# Tuning a minibinder against an Aquimarina AraC family regulator

The target is an AraC family transcriptional regulator from Aquimarina, or possibly a single domain of it.

Target sequence: MTDDKAKSILSSFFELEKAYFYKDINCNLYNTAKRLNTNQAYLSRIVNEYLHMSFREYINKLRIQYLLKIYHDDHKLKYYTVKAIGQELGFKSTNTFRKAFKEYAKTEFSNYKKTSLLLDQQ

Starting minibinder: MKKKSNLTYEEAIKLLEKYAKNGLPEEDKKELEKLANESAEDRFLIEMVLYMYEYLRRKREQQ

Co-folded model of the target and the binder:
């Protein structure tokens, strides 16, 4: 396939991203490739070439970035368990959520919650 | 190992506290955006600072 095909698939991929497809627990390489009318190997190569990480890494990053955007705006999230937050973001396990959060936020989620609560009291 | 992120979580929180007290000057915002474009690892923490700052600013204005 040409660079034009790769760019077209990538553009469609970003439209899925704008629609929060990554919050779906069934968001995986197979289902996404099918939606983009391509195959897993090609989509994986496109993501690695243009986004410089694996498909799974990119999806987990988007999920954590989404949490960052909404955690303070959605009053109810502060009362959710860690498990419920992970499920809301589409993670299959709480351990995967905790690892992804620590990787991108450079702190444990429990510490992030404490900091956020202290900032809200000001 | 030393090539990784230059910004730590604690440094990001200190920046946020500073901006929450003093405001976020446009020059500082541009510098943060430049740093986020130069380092993928710093980008997450910089975006955290910007989002939390905007949240705190909005909350104050809505009271």
């Amino acid at each position: 396939m040409t660079d034009d095909k790769a760019k077209s698939i990538l553009s469609s991929f970003f439209e899925l991203e704008k629609a929060y497809f990554y919050k779906d627990i069934n968001c995986n390489l197979y289902n996404t490739a099918k939606r983009l009318n391509t195959n897993q190997a090609y989509l994986s190569r496109i993501v690695n070439e243009y986004l410089h990480m694996s498909f799974r890494e990119y999806i987990n990053k988007l999920r954590i970035q989404y949490l960052l955007k909404i955690y303070h705006d959605d009053h109810k999230l502060k009362y959710y368990t860690v498990k419920a937050i992970g499920q809301e973001l589409g993670f299959k396990s709480t351990n995967t959520f905790r690892k992804a959060f620590k990787e991108y936020a450079k702190t444990e989620f429990s510490n992030y919650k404490k900091t956020s609560l202290l900032l809200d009291q000001q | 190992m030393k090539k990784k992120s230059n910004l730590t979580y604690e440094e990001a929180i200190k920046l946020l506290e500073k901006y929450a007290k003093n405001g976020l000057p446009e020059e500082d915002k541009k510098e943060l955006e430049k740093l986020a474009n130069e380092s993928a690892e710093d980008r997450f923490l910089i975006e955290m600072v910007l989002y939390m700052y905007e949240y705190l600013r909005r909350k104050r204005e809505q009271q």

Every structure and outcome here comes from computation, and no affinity has been measured.

## Round 1: Serine in place of Tyr9

With serine in place of Tyr9, in its first helix, the starting design becomes a poorer predicted binder. The tyrosine rests against the target's Lys106 and Thr107 and hydrogen bonds to Thr115. Serine keeps a hydroxyl but probably lacks the reach for either job, and the variant cannot be placed reliably on the target. Tyr9 stays.

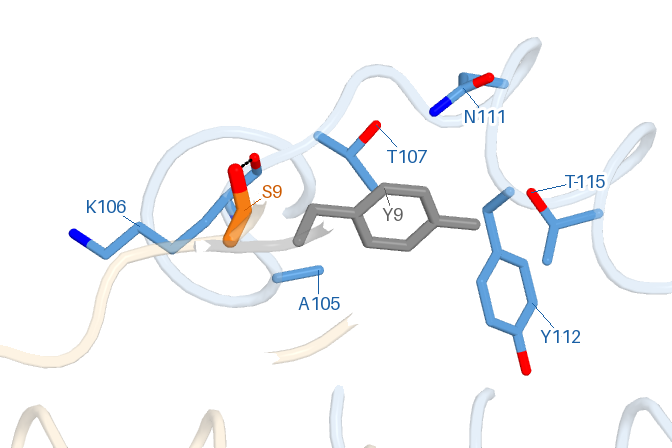
Serine in place of Tyr9 near target Lys106, Thr107 and Thr115, with the old side chain gray, the new one orange and target residues blue. Throughout, dashed lines are the polar contacts of just the one model drawn; only those that persist from model to model count as bonds in the text.

## Round 2: Isoleucine in place of Met48

Isoleucine in place of Met48, in the binder's third helix, is expected to reduce affinity. Methionine lies against the target's Leu68 and Tyr112, whereas the isoleucine variant has no dependable bound structure. Both side chains are hydrophobic, so shape is the likely issue: isoleucine branches near the backbone and cannot extend as methionine does. The change is dropped.

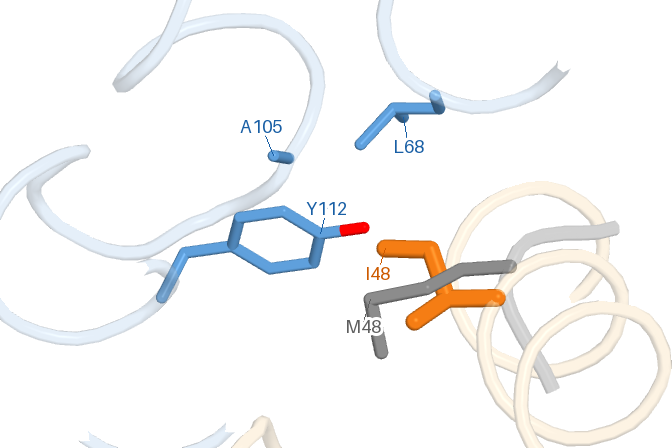
Isoleucine in place of Met48, with target Leu68, Ala105 and Tyr112.

## Round 3: Arginine in place of Phe44

Arginine in place of the binder's Phe44 is predicted to be harmful. This third-helix ring sits on a largely nonpolar target patch formed by Ile64, Gln65, Leu68, Tyr104 and Ala105. A long, charged side chain is plausibly costly to bury there, and no convincing complex emerges. The starting sequence remains the working design.

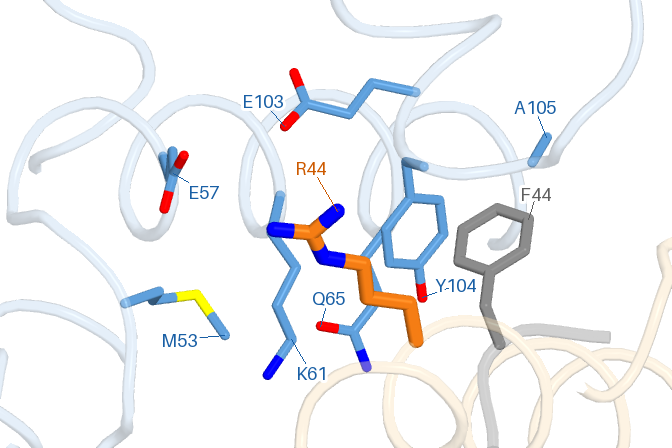
Arginine in place of Phe44, with target residues including Lys61, Gln65, Tyr104 and Ala105.

## Round 4: Leucine in place of Ala20

Leucine in place of Ala20, in the first helix, is predicted to boost binding. Neither residue keeps in contact with the target, so direct contacts do not explain this. Elsewhere, the binder's Tyr9 now packs against target Thr115 and its Arg60 against Gln122, while its Arg58 loses a salt bridge to Asp73. Leucine may adjust how the binder's own helices fit together. It joins the working design.

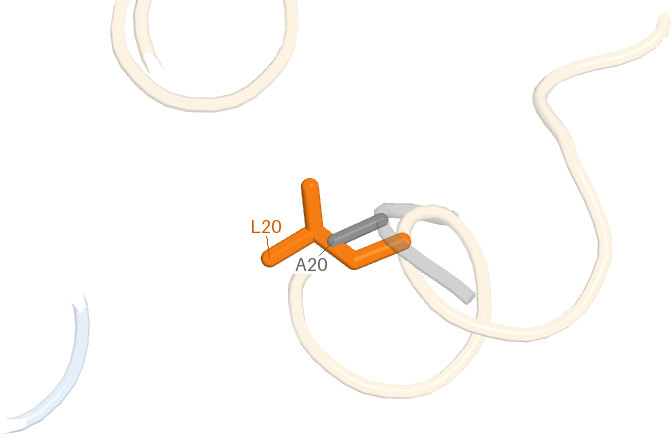
Leucine in place of Ala20, with no target residue near enough to draw.

## Round 5: Leucine in place of Glu17

Leucine in place of Glu17 is predicted to be harmless, with no real gain either. Both side chains only graze the target's Leu119 from the first helix, so the added hydrophobic surface apparently goes unused. The binder's Lys59 and Arg60 stop packing against target Asp120 and Gln122, respectively, at little evident cost. The working design keeps Glu17.

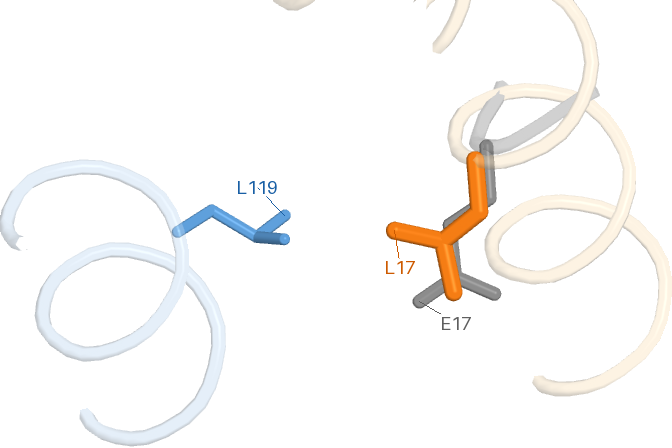
Leucine in place of Glu17, beside target Leu119.

## Round 6: Phenylalanine in place of Leu56

Phenylalanine in place of Leu56, late in the third helix, makes a better predicted binder. Leucine touches the target's Leu119 and Asp120. The ring keeps those neighbours and also reaches His72 and Ser116, suggesting that it fills space leucine leaves open.

Nearby, the binder's Met52 gains contact with target Tyr112, and the salt bridge from Arg58 to target Asp73 returns. The binder's Tyr55 and Lys59 give up hydrogen bonds to target Asp120, and Lys59 no longer packs against it. Phe56 is carried forward.

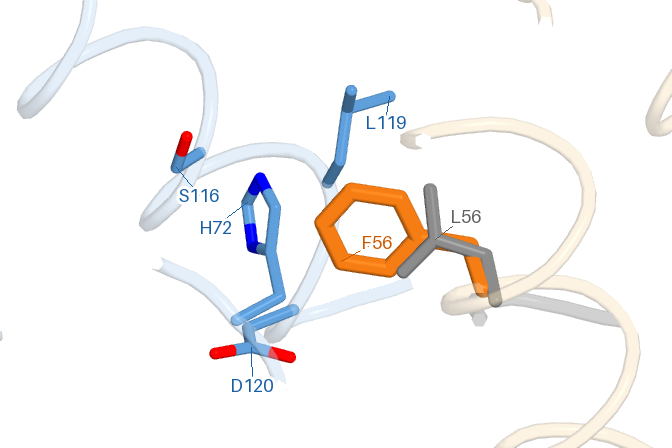
Phenylalanine in place of Leu56, among target His72, Ser116, Leu119 and Asp120.

## Round 7: Phenylalanine in place of Leu45

Phenylalanine in place of Leu45 is expected to reduce affinity sharply. Near the start of the third helix, leucine fits against the target's Ala105 and Lys106. With the ring, the binding geometry becomes uncertain. The substitution that suits position 56 seems too bulky or rigid here, and Leu45 stays.

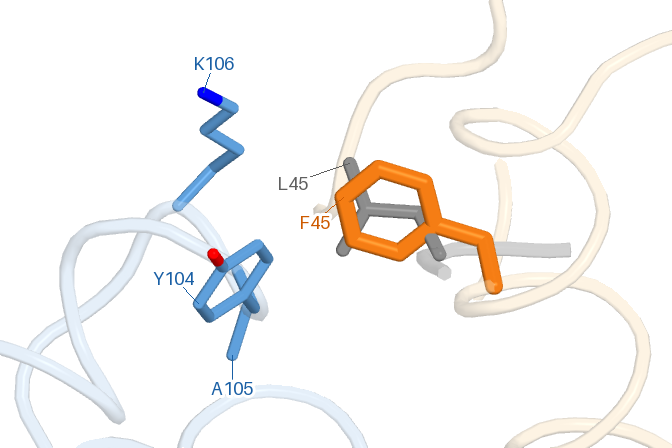
Phenylalanine in place of Leu45, next to target Tyr104, Ala105 and Lys106.

## Round 8: Proline in place of Ile13

Proline in place of Ile13 is predicted to be very harmful. Isoleucine leans on the target's Thr115, and the variant yields no trustworthy complex. Proline lacks the backbone hydrogen needed for helical hydrogen bonding, so it may distort the first helix, which also carries Tyr9, as well as remove a contact. The change is discarded.

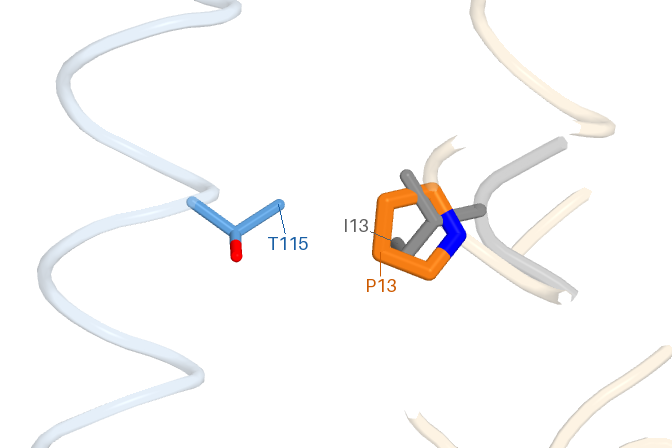
Proline in place of Ile13, beside target Thr115.

## Round 9: Threonine in place of Met52

Threonine in place of Met52 is predicted to diminish binding. From the middle of the third helix, methionine reaches both His72 and Tyr112 on the target. The shorter, more polar threonine retains only His72. A new contact between binder Tyr55 and target Asp73 apparently cannot compensate, and Met52 is kept.

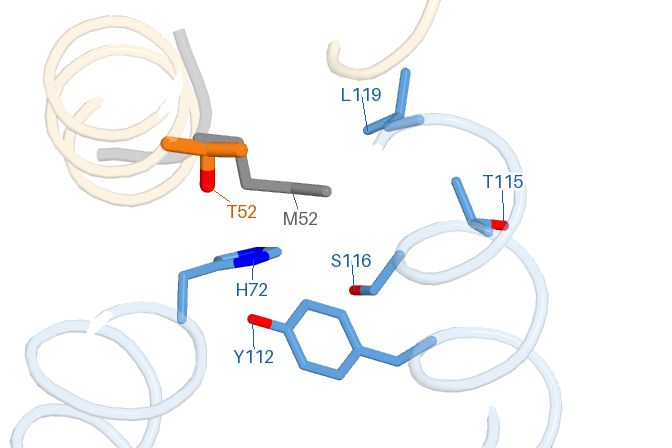
Threonine in place of Met52, with target residues including His72, Tyr112 and Ser116.

## Round 10: Asparagine in place of Tyr9

Asparagine in place of Tyr9 gives a much poorer predicted binder. In the working design, the tyrosine covers the target's Lys106, Thr107 and Thr115 while hydrogen bonding to Thr115. Asparagine can form hydrogen bonds but, like serine, is short and offers little packing surface. That may be why the variant finds no reliable position. Tyr9 remains.

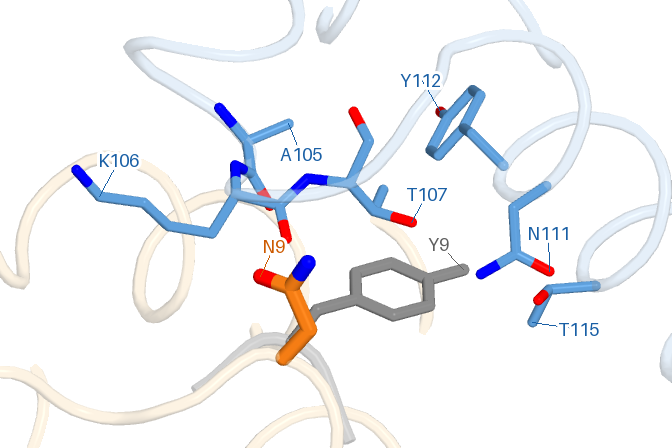
Asparagine in place of Tyr9, laid onto the earlier design's pose near target Lys106, Thr107 and Thr115.

## Round 11: Alanine in place of Tyr51

Alanine in place of the binder's Tyr51 is expected to reduce affinity. The third-helix tyrosine lies across the target's Leu68 and Lys69, whose long side chain offers a ring some nonpolar surface. Alanine merely brushes Leu68. The lost coverage is the likely cost, and the tyrosine is retained.

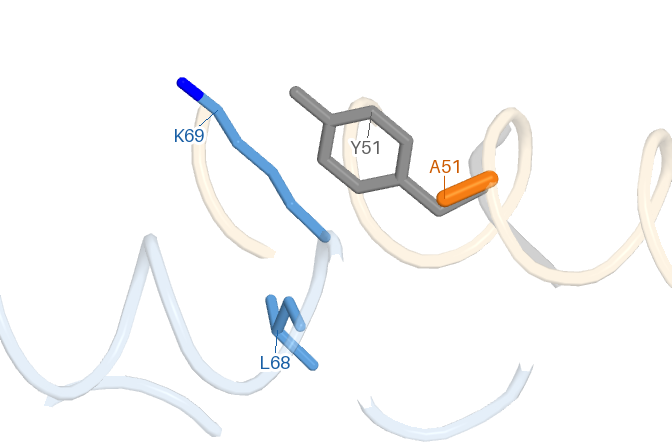
Alanine in place of Tyr51, facing target Leu68 and Lys69.

## Round 12: Phenylalanine in place of Leu16

Phenylalanine in place of Leu16 is predicted to diminish binding severely. By now this first-helix leucine hardly meets the target's Leu119, so losing that contact would explain little. Yet the variant has no credible bound arrangement. Perhaps the ring crowds the binder's own core. Leu16 stays.

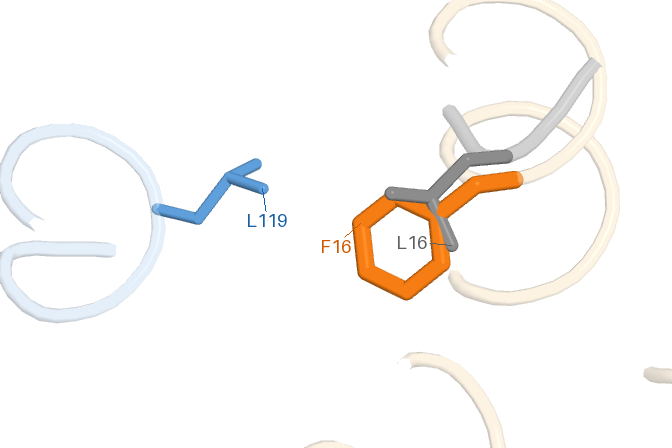
Phenylalanine in place of Leu16, near target Leu119.

## Round 13: Asparagine in place of Arg60

With asparagine in place of Arg60, the design is a poorer predicted binder. Arginine extends from the end of the third helix to hydrogen bond with the target's terminal Gln122. Asparagine makes only a glancing contact, probably because it is too short, though the lost positive charge may also matter. The working design keeps Arg60.

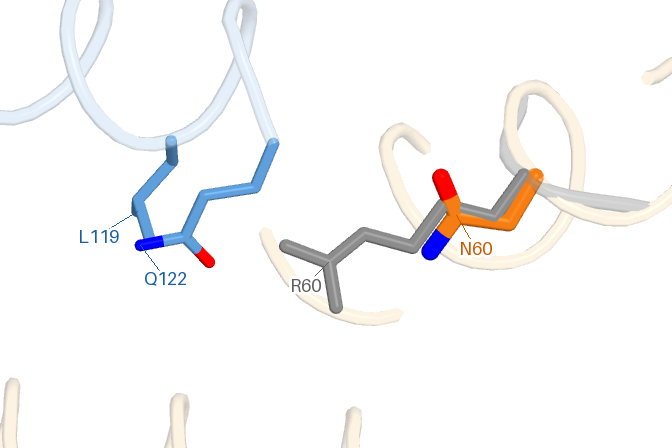
Asparagine in place of Arg60, with target Leu119 and Gln122.

## Round 14: Glutamate in place of Tyr9

Glutamate in place of Tyr9 is predicted to be highly harmful. A negative charge could in principle pair with the target's Lys106, but no well-defined complex forms in the prediction. Charge seems no substitute for the ring's packing against target Lys106, Thr107 and Thr115. The change is set aside.

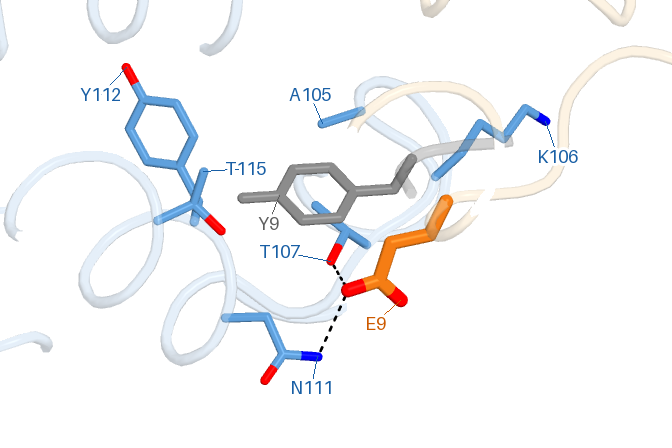
Glutamate in place of Tyr9, near target Lys106, Thr107 and Thr115.

## Round 15: Glutamine in place of Tyr9

Glutamine in place of Tyr9 is expected to reduce affinity greatly, and again the binder's placement is unresolved. Glutamine is neutral, so glutamate's charge is unlikely to be the whole story. What all these replacements lack is a broad ring to lay against target Lys106 and Thr107, with a hydroxyl positioned for Thr115. Tyr9 is kept.

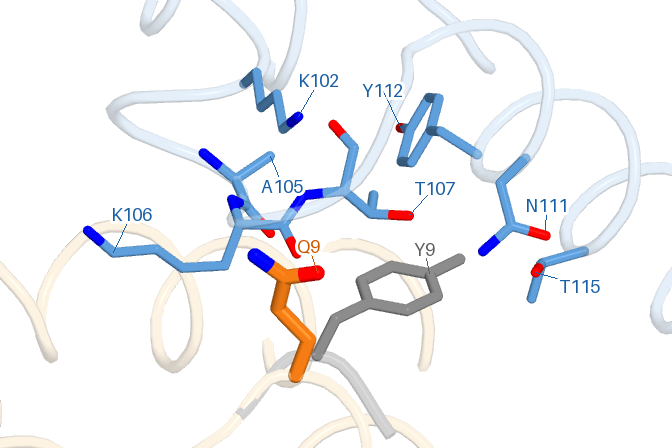
Glutamine in place of Tyr9, laid onto the earlier design's pose near target Lys106, Thr107 and Thr115.

## Round 16: Tyrosine in place of Phe44

Tyrosine in place of Phe44 makes a far poorer predicted binder. It adds only a hydroxyl to the ring that sits against the target's Ile64, Gln65, Leu68, Tyr104 and Ala105, yet the variant cannot be positioned with confidence. Together with the arginine result, this suggests little tolerance for extra length or polarity. The change is not kept.

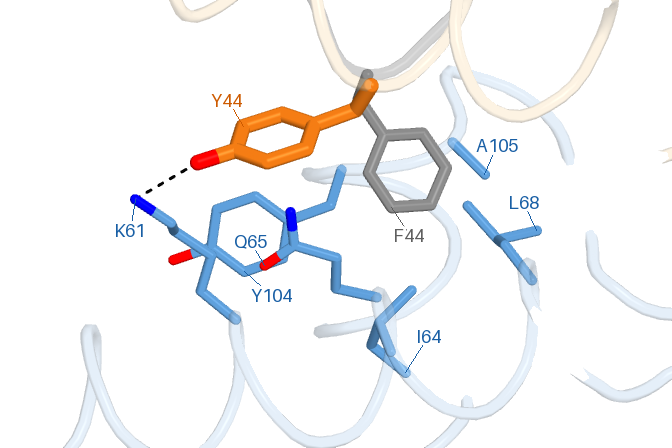
Tyrosine in place of Phe44, with target residues including Ile64, Gln65, Leu68 and Tyr104.

## Round 17: Lysine in place of Glu17

Lysine in place of Glu17 is expected to enhance affinity. Where glutamate only skims the target's Leu119, lysine packs against it, and binder Phe44 also picks up target Lys61. Since leucine made no real difference here, simply removing the negative charge seems insufficient. Lysine's longer reach, or its positive charge, is the more likely advantage. Lys17 enters the working design.

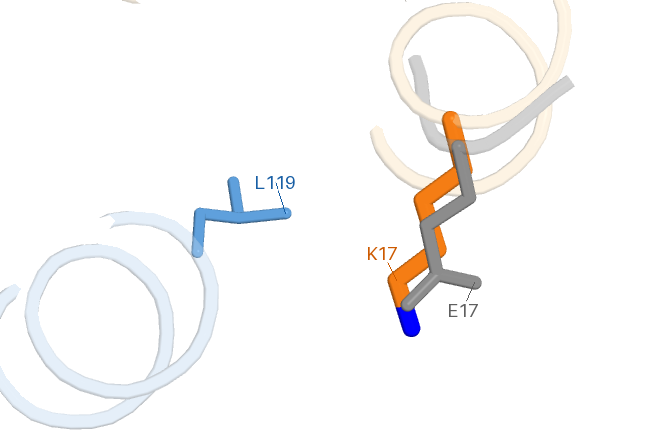
Lysine in place of Glu17, beside target Leu119.

## Round 18: Valine in place of Phe44

Valine in place of Phe44 is predicted to boost binding substantially. Phenylalanine touches the target's Lys61, Ile64, Gln65, Leu68 and Tyr104, while valine keeps only Gln65 and Tyr104. Across the interface, binder Tyr9 gains contact with target Tyr112.

The lost contacts cannot themselves explain the gain. One reading is that the ring is too large, and a compact hydrophobic residue lets the whole binder seat more comfortably. That would also fit the results with arginine and tyrosine. Val44 is carried forward.

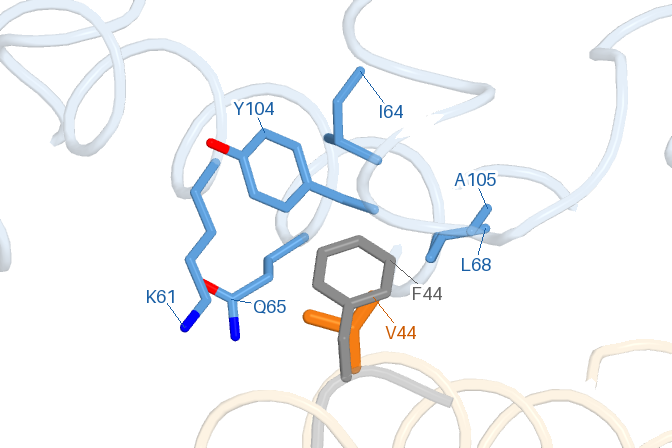
Valine in place of Phe44, with target residues including Lys61, Gln65, Leu68 and Tyr104.

## Round 19: Isoleucine in place of Val44

Isoleucine in place of Val44 is predicted to be harmless but no more helpful. It preserves the contacts with target Gln65 and Tyr104, and its extra carbon reaches Lys61. The site appears to accept either compact, branched side chain, and the working design keeps valine.

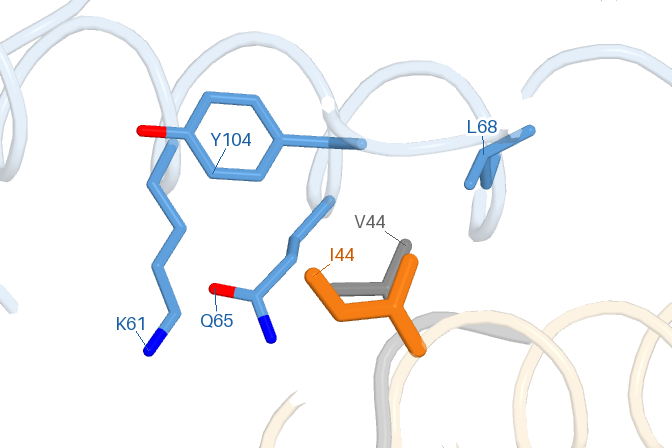
Isoleucine in place of Val44, with target Lys61, Gln65, Leu68 and Tyr104.

## The resulting design

The best design overall is the one from round 18, carrying Lys17, Leu20, Val44 and Phe56. It is a far better predicted binder than the start, with a confidently modelled interface.

Final sequence: MKKKSNLTYEEAIKLLKKYLKNGLPEEDKKELEKLANESAEDRVLIEMVLYMYEYFRRKREQQ

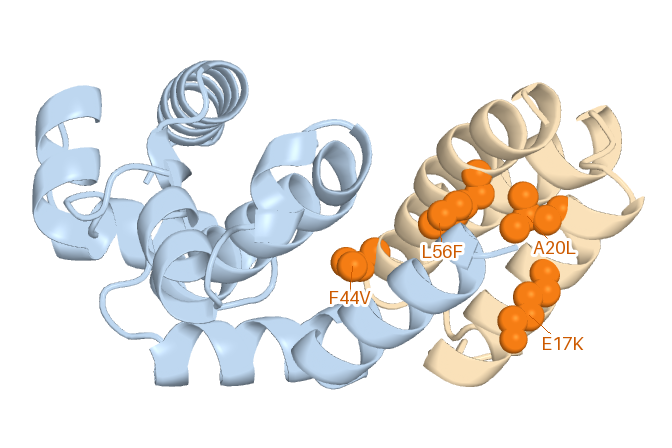
The final complex, with the target pale blue, the binder pale orange and side chains that differ from the start as orange spheres.

## What this target wants from a binder

Along the binder's third helix, the predictions favor hydrophobic side chains sized to each site. Position 44 prefers valine or isoleucine against target Gln65 and Tyr104, and position 45 suits leucine against Ala105 and Lys106. Flexible methionines serve at 48, reaching target Leu68 and Tyr112, and at 52, beside His72. Rings are favored at 51, over target Lys69, and at 56, among His72, Ser116, Leu119 and Asp120.

On the first helix, they favor tyrosine at 9, packing on target Lys106, Thr107 and Tyr112 and hydrogen bonding to Thr115. Binder Ile13 also meets Thr115, lysine at 17 reaches target Leu119, and leucine at 20 seems to help indirectly.

At the edge, arginine is preferred to asparagine at 60 for its hydrogen bond to target Gln122. The model also pairs binder Glu41, Arg58 and Lys59 with target Lys106, Asp73 and Asp120, respectively, though no round tests those salt bridges directly.

The predictions argue against smaller polar residues at 9, 52 and 60, proline at 13, phenylalanine at 16 or 45, isoleucine at 48, alanine at 51, and rings or arginine at 44. Overall, they favor a close fit at each position over sheer bulk.